Mutating a minibinder against PchR

The starting design is a helical minibinder of 82 residues that lays its first and third helices against the regulatory protein PchR from Prevotella sp.

Target sequence, possibly one domain of the protein: MELEKQDEKHLYDLNIQDIQTIYKIKEQILEHPEIPPIIKELAVCATMSPSKLKRLFKQIFGNPIFNYCQEFRMKEAARLLKEEKLSVSDVGYQLGFTNLSHFSRVFQEHIGMKPKQYSQS

Starting binder: QSNPPLLAPLSVKLLIQLRKAAAAGKTENFKDILKKGMGKAKALVASGEFTKGDLKKFKNIAKKLVKSILDQVAAGAFDPNQ

A model of the two together, with the target as the first chain:
């Protein structure tokens, strides 16, 4: 009961300027999915503490910042493979991966199959 | 006509440009990147979308971002794919 009260208070502390700020930051991050979302630097940009930034982002979008961006990167990877017919290596590098085995593993975790298999399906 | 939600996205855009330049080994480009970013911020003051206080905040943010990135590069800890 006390924990639920505190959680509800944090939700009710959201103001329109903070919501707008978080949406605008998300838009900028997703426009450049090859650039990692570093919390400390984003917090400086938002003029917020790192803990406030993390909490507000999760409250608004339902996921931590890194997971949210990673899911978006994998959806964009899927689009590039299928619709743009780019090679697996080109897609991995375009999305900022330097290790293609890591890219393949993350892609499989999010999409459900390996990138090469996905591109041929 | 202050628009506080404009400061954060402009600052993230600057951050992205600085990190791209650092990843390419082109930290000498920071001066031009900062000059262009300051020009955009000053234009927002002229249009009434920024206050002079917003401009001062943007300048302080830019200074912190440059220091953060240069410290990482100097320490051998810069990871463009973090």
């Amino acid at each position: 009961m006390e924990l639920e009260k505190q959680d509800e208070k944090h939700l009710y502390d959201l103001n329109i300027q903070d919501i707008q700020t978080i949406y605008k930051i998300k838009e900028q991050i997703l426009e450049h999915p090859e650039i990692p979302p570093i919390i400390k630097e984003l917090a400086v940009c938002a003029t917020m503490s790192p803990s406030k930034l993390k909490r507000l982002f999760k409250q608004i979008f339902g996921n931590p910042i890194f997971n949210y961006c990673q899911e978006f990167r994998m959806k964009e990877a899927a689009r590039l493979l299928k619709e743009e017919k780019l090679s697996v290596s080109d897609v991995g590098y375009q999305l900022g991966f330097t290790n293609l085995s890591h890219f393949s593993r993350v892609f499989q975790e999010h999409i459900g199959m390996k990138p090469k298999q996905y591109s041929q399906s | 006509q202050s628009n506080p939600p404009l400061l954060a996205p402009l600052s993230v855009k600057l951050l992205i440009q600085l990190r791209k330049a650092a990843a390419a080994g082109k930290t000498e480009n920071f001066k031009d990147i900062l000059k262009k970013g300051m020009g955009k911020a000053k234009a927002l003051v002229a249009s009434g979308e920024f206050t002079k206080g917003d401009l001062k905040k943007f300048k302080n943010i830019a200074k912190k971002l440059v220091k953060s990135i240069l410290d990482q590069v100097a320490a051998g800890a810069f990871d463009p794919n973090q």

Helix 1 runs from target Q17 past I25, L42 and C45 to H32, E34 and I35. Helix 3 covers target V44 and hydrogen bonds to E41. The structures are modelled, and every effect on binding is a computational judgment of the modelled interface, with nothing measured.

Trial 1 makes P80F and N81P in the binder's tail. P80 grazes target E34 and P36, and N81 hydrogen bonds to the target G96 backbone. With both mutations, the complex is predicted to form about as readily. F80 spreads over target E34 through P37 and R73, while P81 meets P36 and I38, perhaps just trading one loose arrangement for another. The starting design remains the baseline.

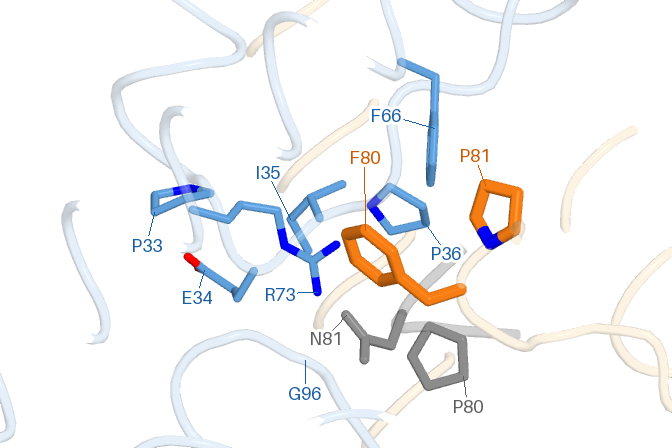
P80F and N81P near target E34, P36 and R73, with the old binder laid onto the new pose, old side chains gray, new ones orange and target residues blue. In every panel, a dashed line is a polar contact in that particular model; the discussion ignores those that don't recur across predictions.

Trial 2 combines A8L, V12E and L15S. A8 touches target I25, V12 sits against Q28, L42 and C45, and L15 against E41 and C45. Together they give a severely compromised predicted affinity, with no reliable placement of the binder. Putting charged and polar groups on a hydrophobic face is a plausible cause, as is crowding at position 8.

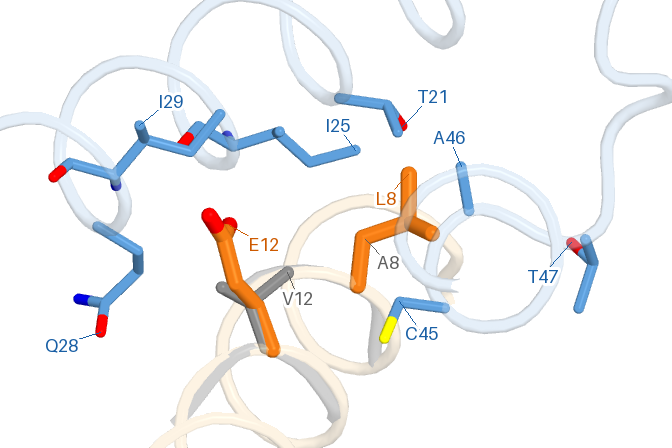
V12E and A8L overlaid on the baseline pose, near target I25, Q28 and C45.

Trial 3 pairs K20L with I61M. K20 hydrogen bonds to target H32, forms a salt bridge with E34 and touches I35, while I61 rests on V44. The pair renders the binder neither more nor less potent in the prediction and is not kept. L20 and M61 keep the same neighbors, so nonpolar contact may make up for the lysine's bonds.

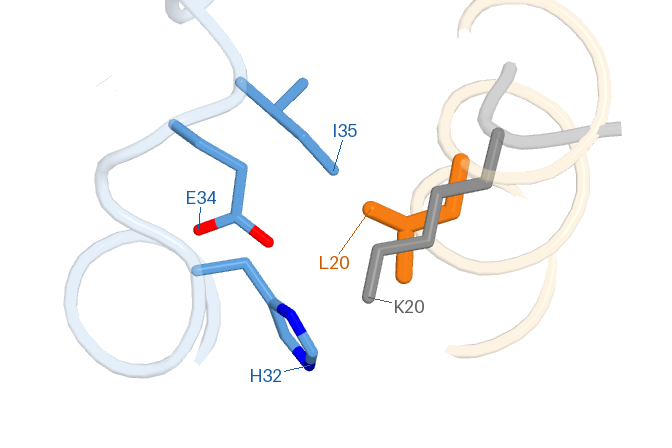
K20L beside target H32, E34 and I35.

Trial 4 brings P5Y, A8G and I69V. The old residues meet target Q20, I25 and, faintly, E41, respectively. Against the baseline, this set likely loses heavily on binding. The model cannot settle on a pose. Glycine may loosen the helix or tyrosine may not fit, but the effects can't be separated.

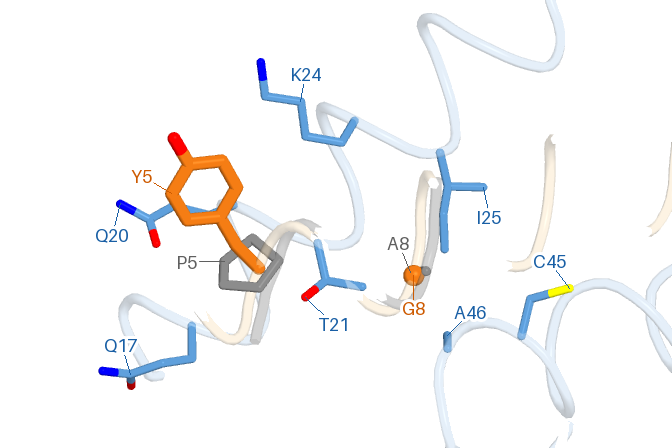
P5Y and A8G near target Q20, T21 and I25.

Trial 5 makes L15N and D79F, where L15 lies against target E41 and C45 and D79 brushes P36. The complex is predicted to form less readily, and its geometry is uncertain. I suspect the loss of hydrophobic cover at position 15, though D79F could contribute.

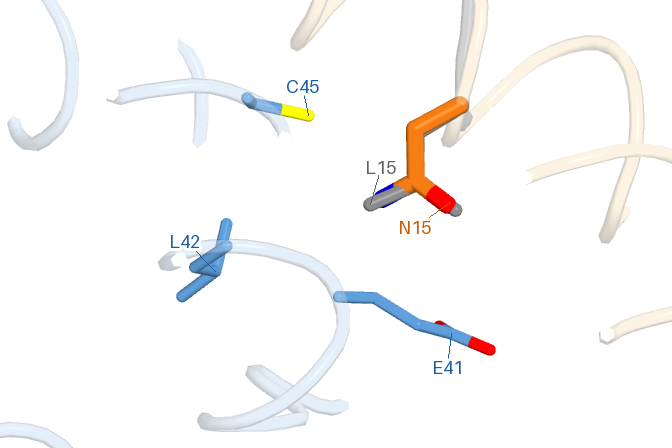
L15N overlaid on the baseline pose, beside target E41, L42 and C45.

Trial 6 introduces P4A and A23R. P4 touches target Q17, and A23 has no consistent partner. Predicted affinity improves, and this becomes the baseline. R23 reaches target I35 and hydrogen bonds to the E34 backbone, A4 skims T21, and the binder's S2 backbone bonds to Q17. Either end of the helix could be responsible.

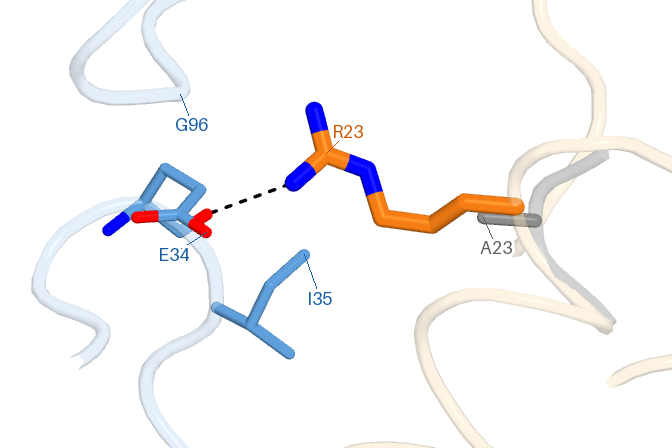
A23R near target E34 and I35.

Trial 7 is P9A alone, at a proline contacting target K24 and Q28. It renders the binder far more potent in the model and is carried forward. A9 keeps only K24, while binder A4 and P5 settle against target Q17 and T21. Alanine restores a backbone NH that proline lacks, which probably lets helix 1 form and seat better.

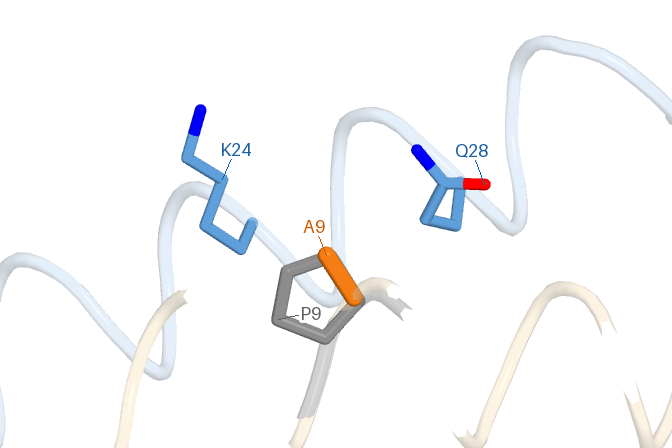
P9A beside target K24 and Q28.

Trial 8 combines P5K, A8T and L65A. P5 lies against target Q17, Q20 and T21, A8 is in light contact with T21, I25, C45 and A46, and L65 covers E41, V44 and C45. The variant likely loses to the baseline by a wide margin. No dependable pose emerges, perhaps because a branched residue crowds position 8 while alanine leaves a gap at 65.

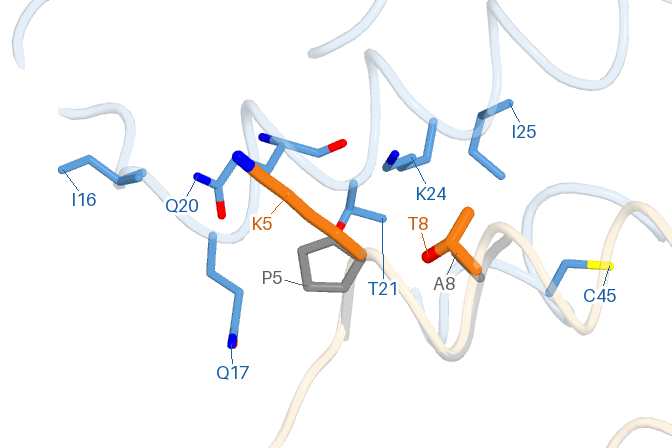
A8T and P5K overlaid on the baseline pose, near target Q17, T21 and I25.

Trial 9 makes A4P and F50L. A4 touches target Q17, and F50 sits in a loop off the interface. The complex is predicted to form as readily as before, so the baseline stands. P4 keeps the Q17 contact and L50 finds no partner, leaving the interface little changed.

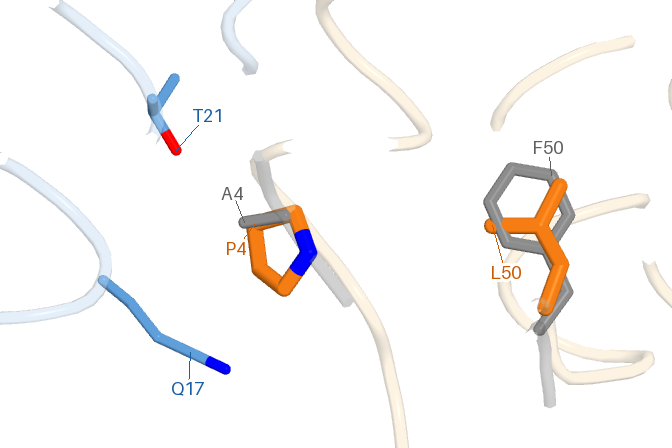
A4P near target Q17 and T21.

Trial 10 is R19P. The arginine lies along target I35 and I38 and forms a salt bridge with E41. Expected affinity is badly compromised, and the binder has no convincing position. Proline removes the charge and reach and probably kinks the helix, so the salt bridge alone can't be blamed.

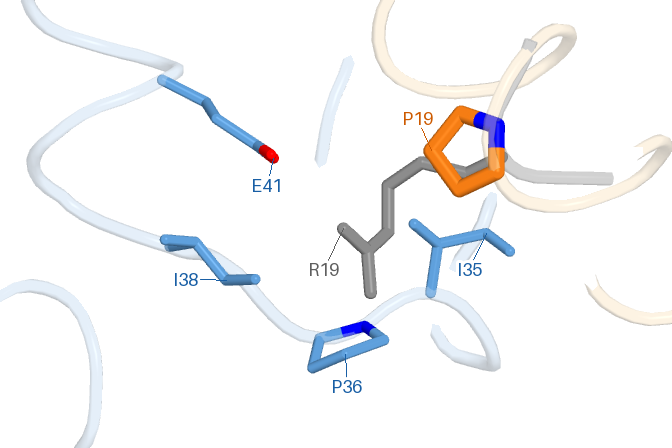
R19P overlaid on the baseline pose, near target I35, I38 and E41.

Trial 11 takes A4P by itself, again beside target Q17. It leaves predicted potency about the same and is not kept. P4 holds that contact, though binder P5 gives up its own with Q17. Proline is probably harmless here because the start of a helix needs no backbone NH.

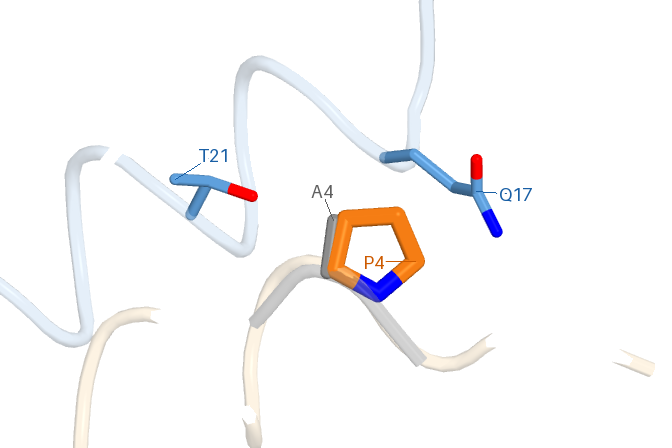
A4P alone, beside target Q17 and T21.

Trial 12 is A8V, at the alanine lightly touching target T21, I25, C45 and A46. Against the baseline, it likely loses by a lot. V8 presses on target K24 and I25, while binder P5 leaves Q17 and T21 and R23 loses its hydrogen bond. The branched side chain seems to prop the helix out of position.

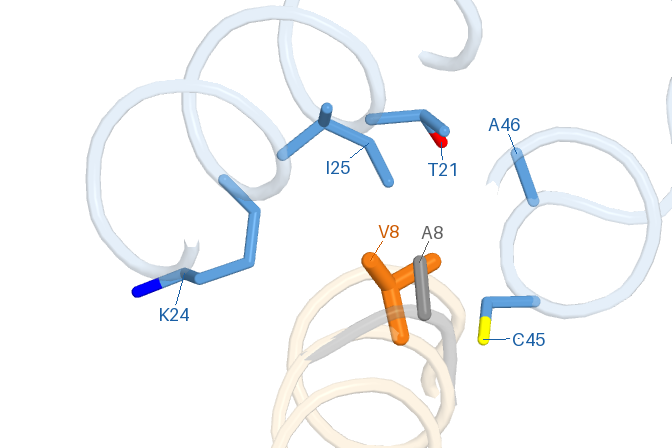
A8V among target T21, K24, I25, C45 and A46.

Trial 13 pairs S2G with K64F. The S2 backbone bonds to target Q17, and K64 rests on V44. The modelled complex forms about as readily, and the baseline is unchanged. G2 keeps the bond, which needs no side chain. F64 spans target K40, E41 and V44, but binder L65 loses V44, possibly cancelling any gain.

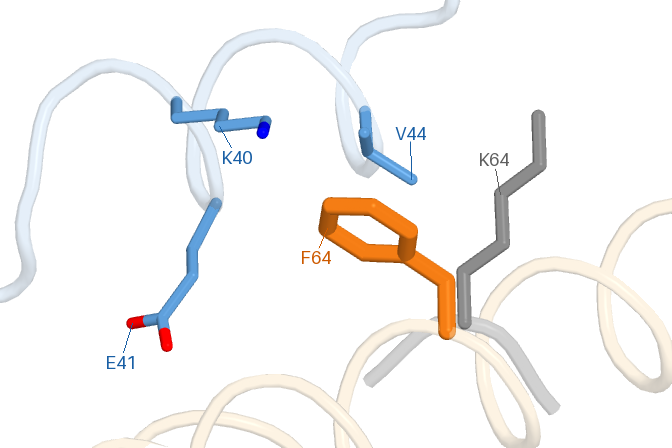
K64F beside target K40, E41 and V44.

Trial 14 makes A4S and K13F, whose old residues contact target Q17 and Q28, respectively. Predicted affinity is compromised. S4 gains a hydrogen bond to Q17, and F13 only grazes Q28. An exposed hydrogen bond may be worth little and the ring may suit this polar edge poorly, but neither mutation is isolated.

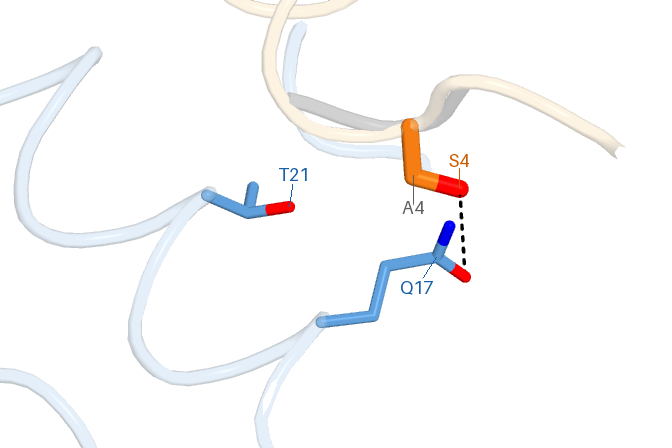
A4S near target Q17 and T21.

Trial 15 is R23N, at the arginine bonded to the target E34 backbone. The binder comes out neither more nor less potent in the prediction, so R23 stays. N23 merely brushes target I35. The bond looks dispensable, which cautions against crediting it for trial 6.

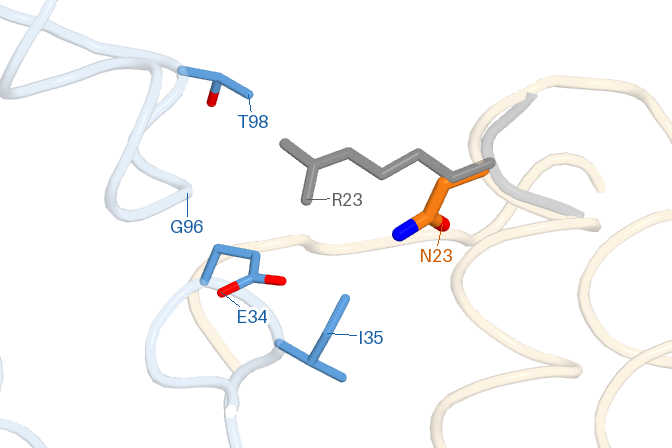
R23N near target E34 and I35.

Trial 16 combines R23L, L65V and S68D. R23 bonds to the target E34 backbone, L65 covers E41, V44 and C45, and S68 hydrogen bonds to E41. This set likely loses on binding. L23 hardly reaches target I35, V65 hardly reaches V44 and C45, and D68 puts a negative charge next to E41. Since position 23 tolerates asparagine, thinner packing and repulsion on helix 3 are the likelier causes.

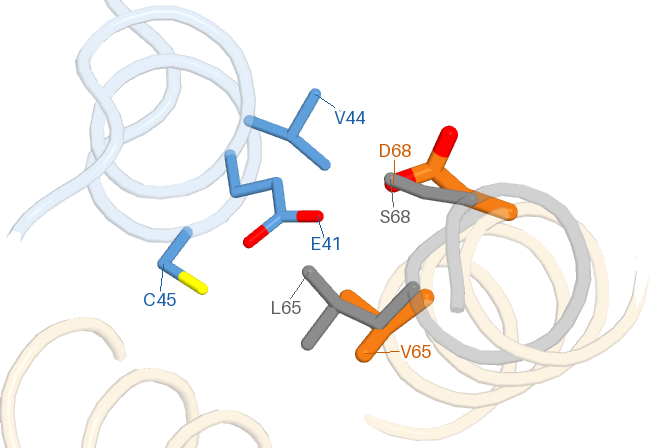
L65V and S68D facing target E41, V44 and C45.

Trial 17 makes A4P, K40E and L70D. A4 touches target Q17, while binder K40 and L70 have no regular contact with the target. The complex is predicted to form more readily, making this the baseline. P4 keeps Q17, binder A8 regains I25, and binder E40 and D70 stay off the interface. A4P alone was neutral, which points toward one or both acidic mutations, but the contacts don't explain the gain.

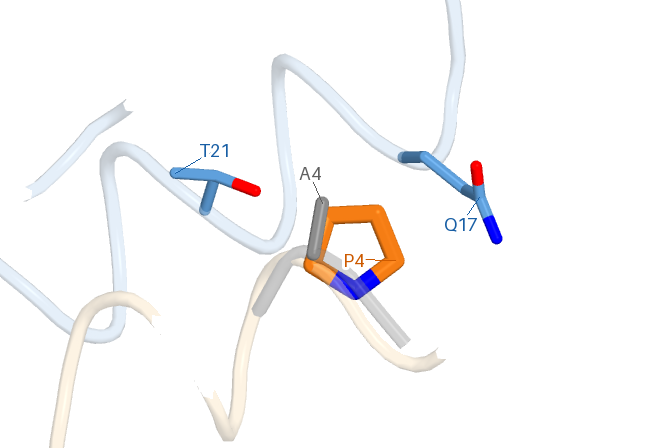
A4P next to target Q17 and T21.

Trial 18 pairs P4A with K20D. P4 touches target Q17, and K20 engages H32, E34 and I35. Predicted affinity is severely compromised. A4 keeps Q17, but D20 retains only a faint touch on I35, and binder R23 loses its hydrogen bond. Leucine was tolerated at position 20, so the likely trouble is a short, negative side chain near target E34.

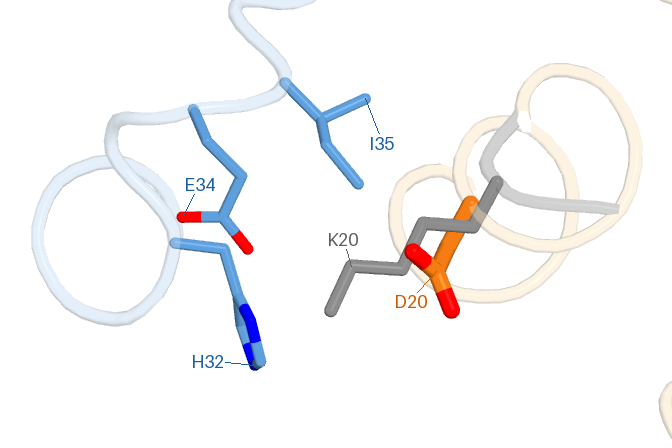
K20D near target H32, E34 and I35.

The best design overall comes from trial 17 and carries P9A, A23R, K40E and L70D, with position 4 back to proline. It has a confidently modelled interface and is predicted to bind far better than the start.

Final binder: QSNPPLLAALSVKLLIQLRKAARAGKTENFKDILKKGMGEAKALVASGEFTKGDLKKFKNIAKKLVKSIDDQVAAGAFDPNQ

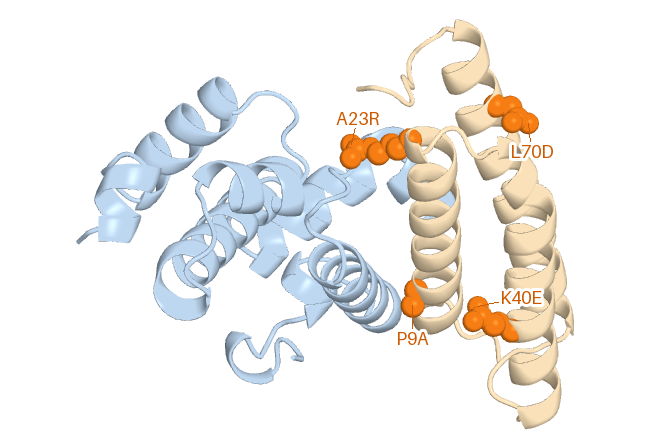
The final complex, with the target pale blue, the binder pale orange and side chains that differ from the start as orange spheres.

For this target, the predictions favor an unbroken helix 1, with alanine at binder position 9 and no proline at 9 or 19. Position 8, facing target I25, does best as alanine, and even valine appears too bulky. Hydrophobic V12, L15 and L65 cover the target patch around L42, V44 and C45. Polar or smaller replacements there fared poorly, though always alongside other mutations.

Around that patch, the predictions favor R19 and the hydrogen-bonding S68 and Q72 facing target E41, and a long side chain, lysine or leucine, at position 20 by target H32, E34 and I35. Avoid aspartate at 20 and probably at 68, where it meets the target's glutamates. Binder positions 23, 61 and 64 and the tail allow some variation, but the larger aromatic contacts tried at 64 and 80 bring no predicted gain.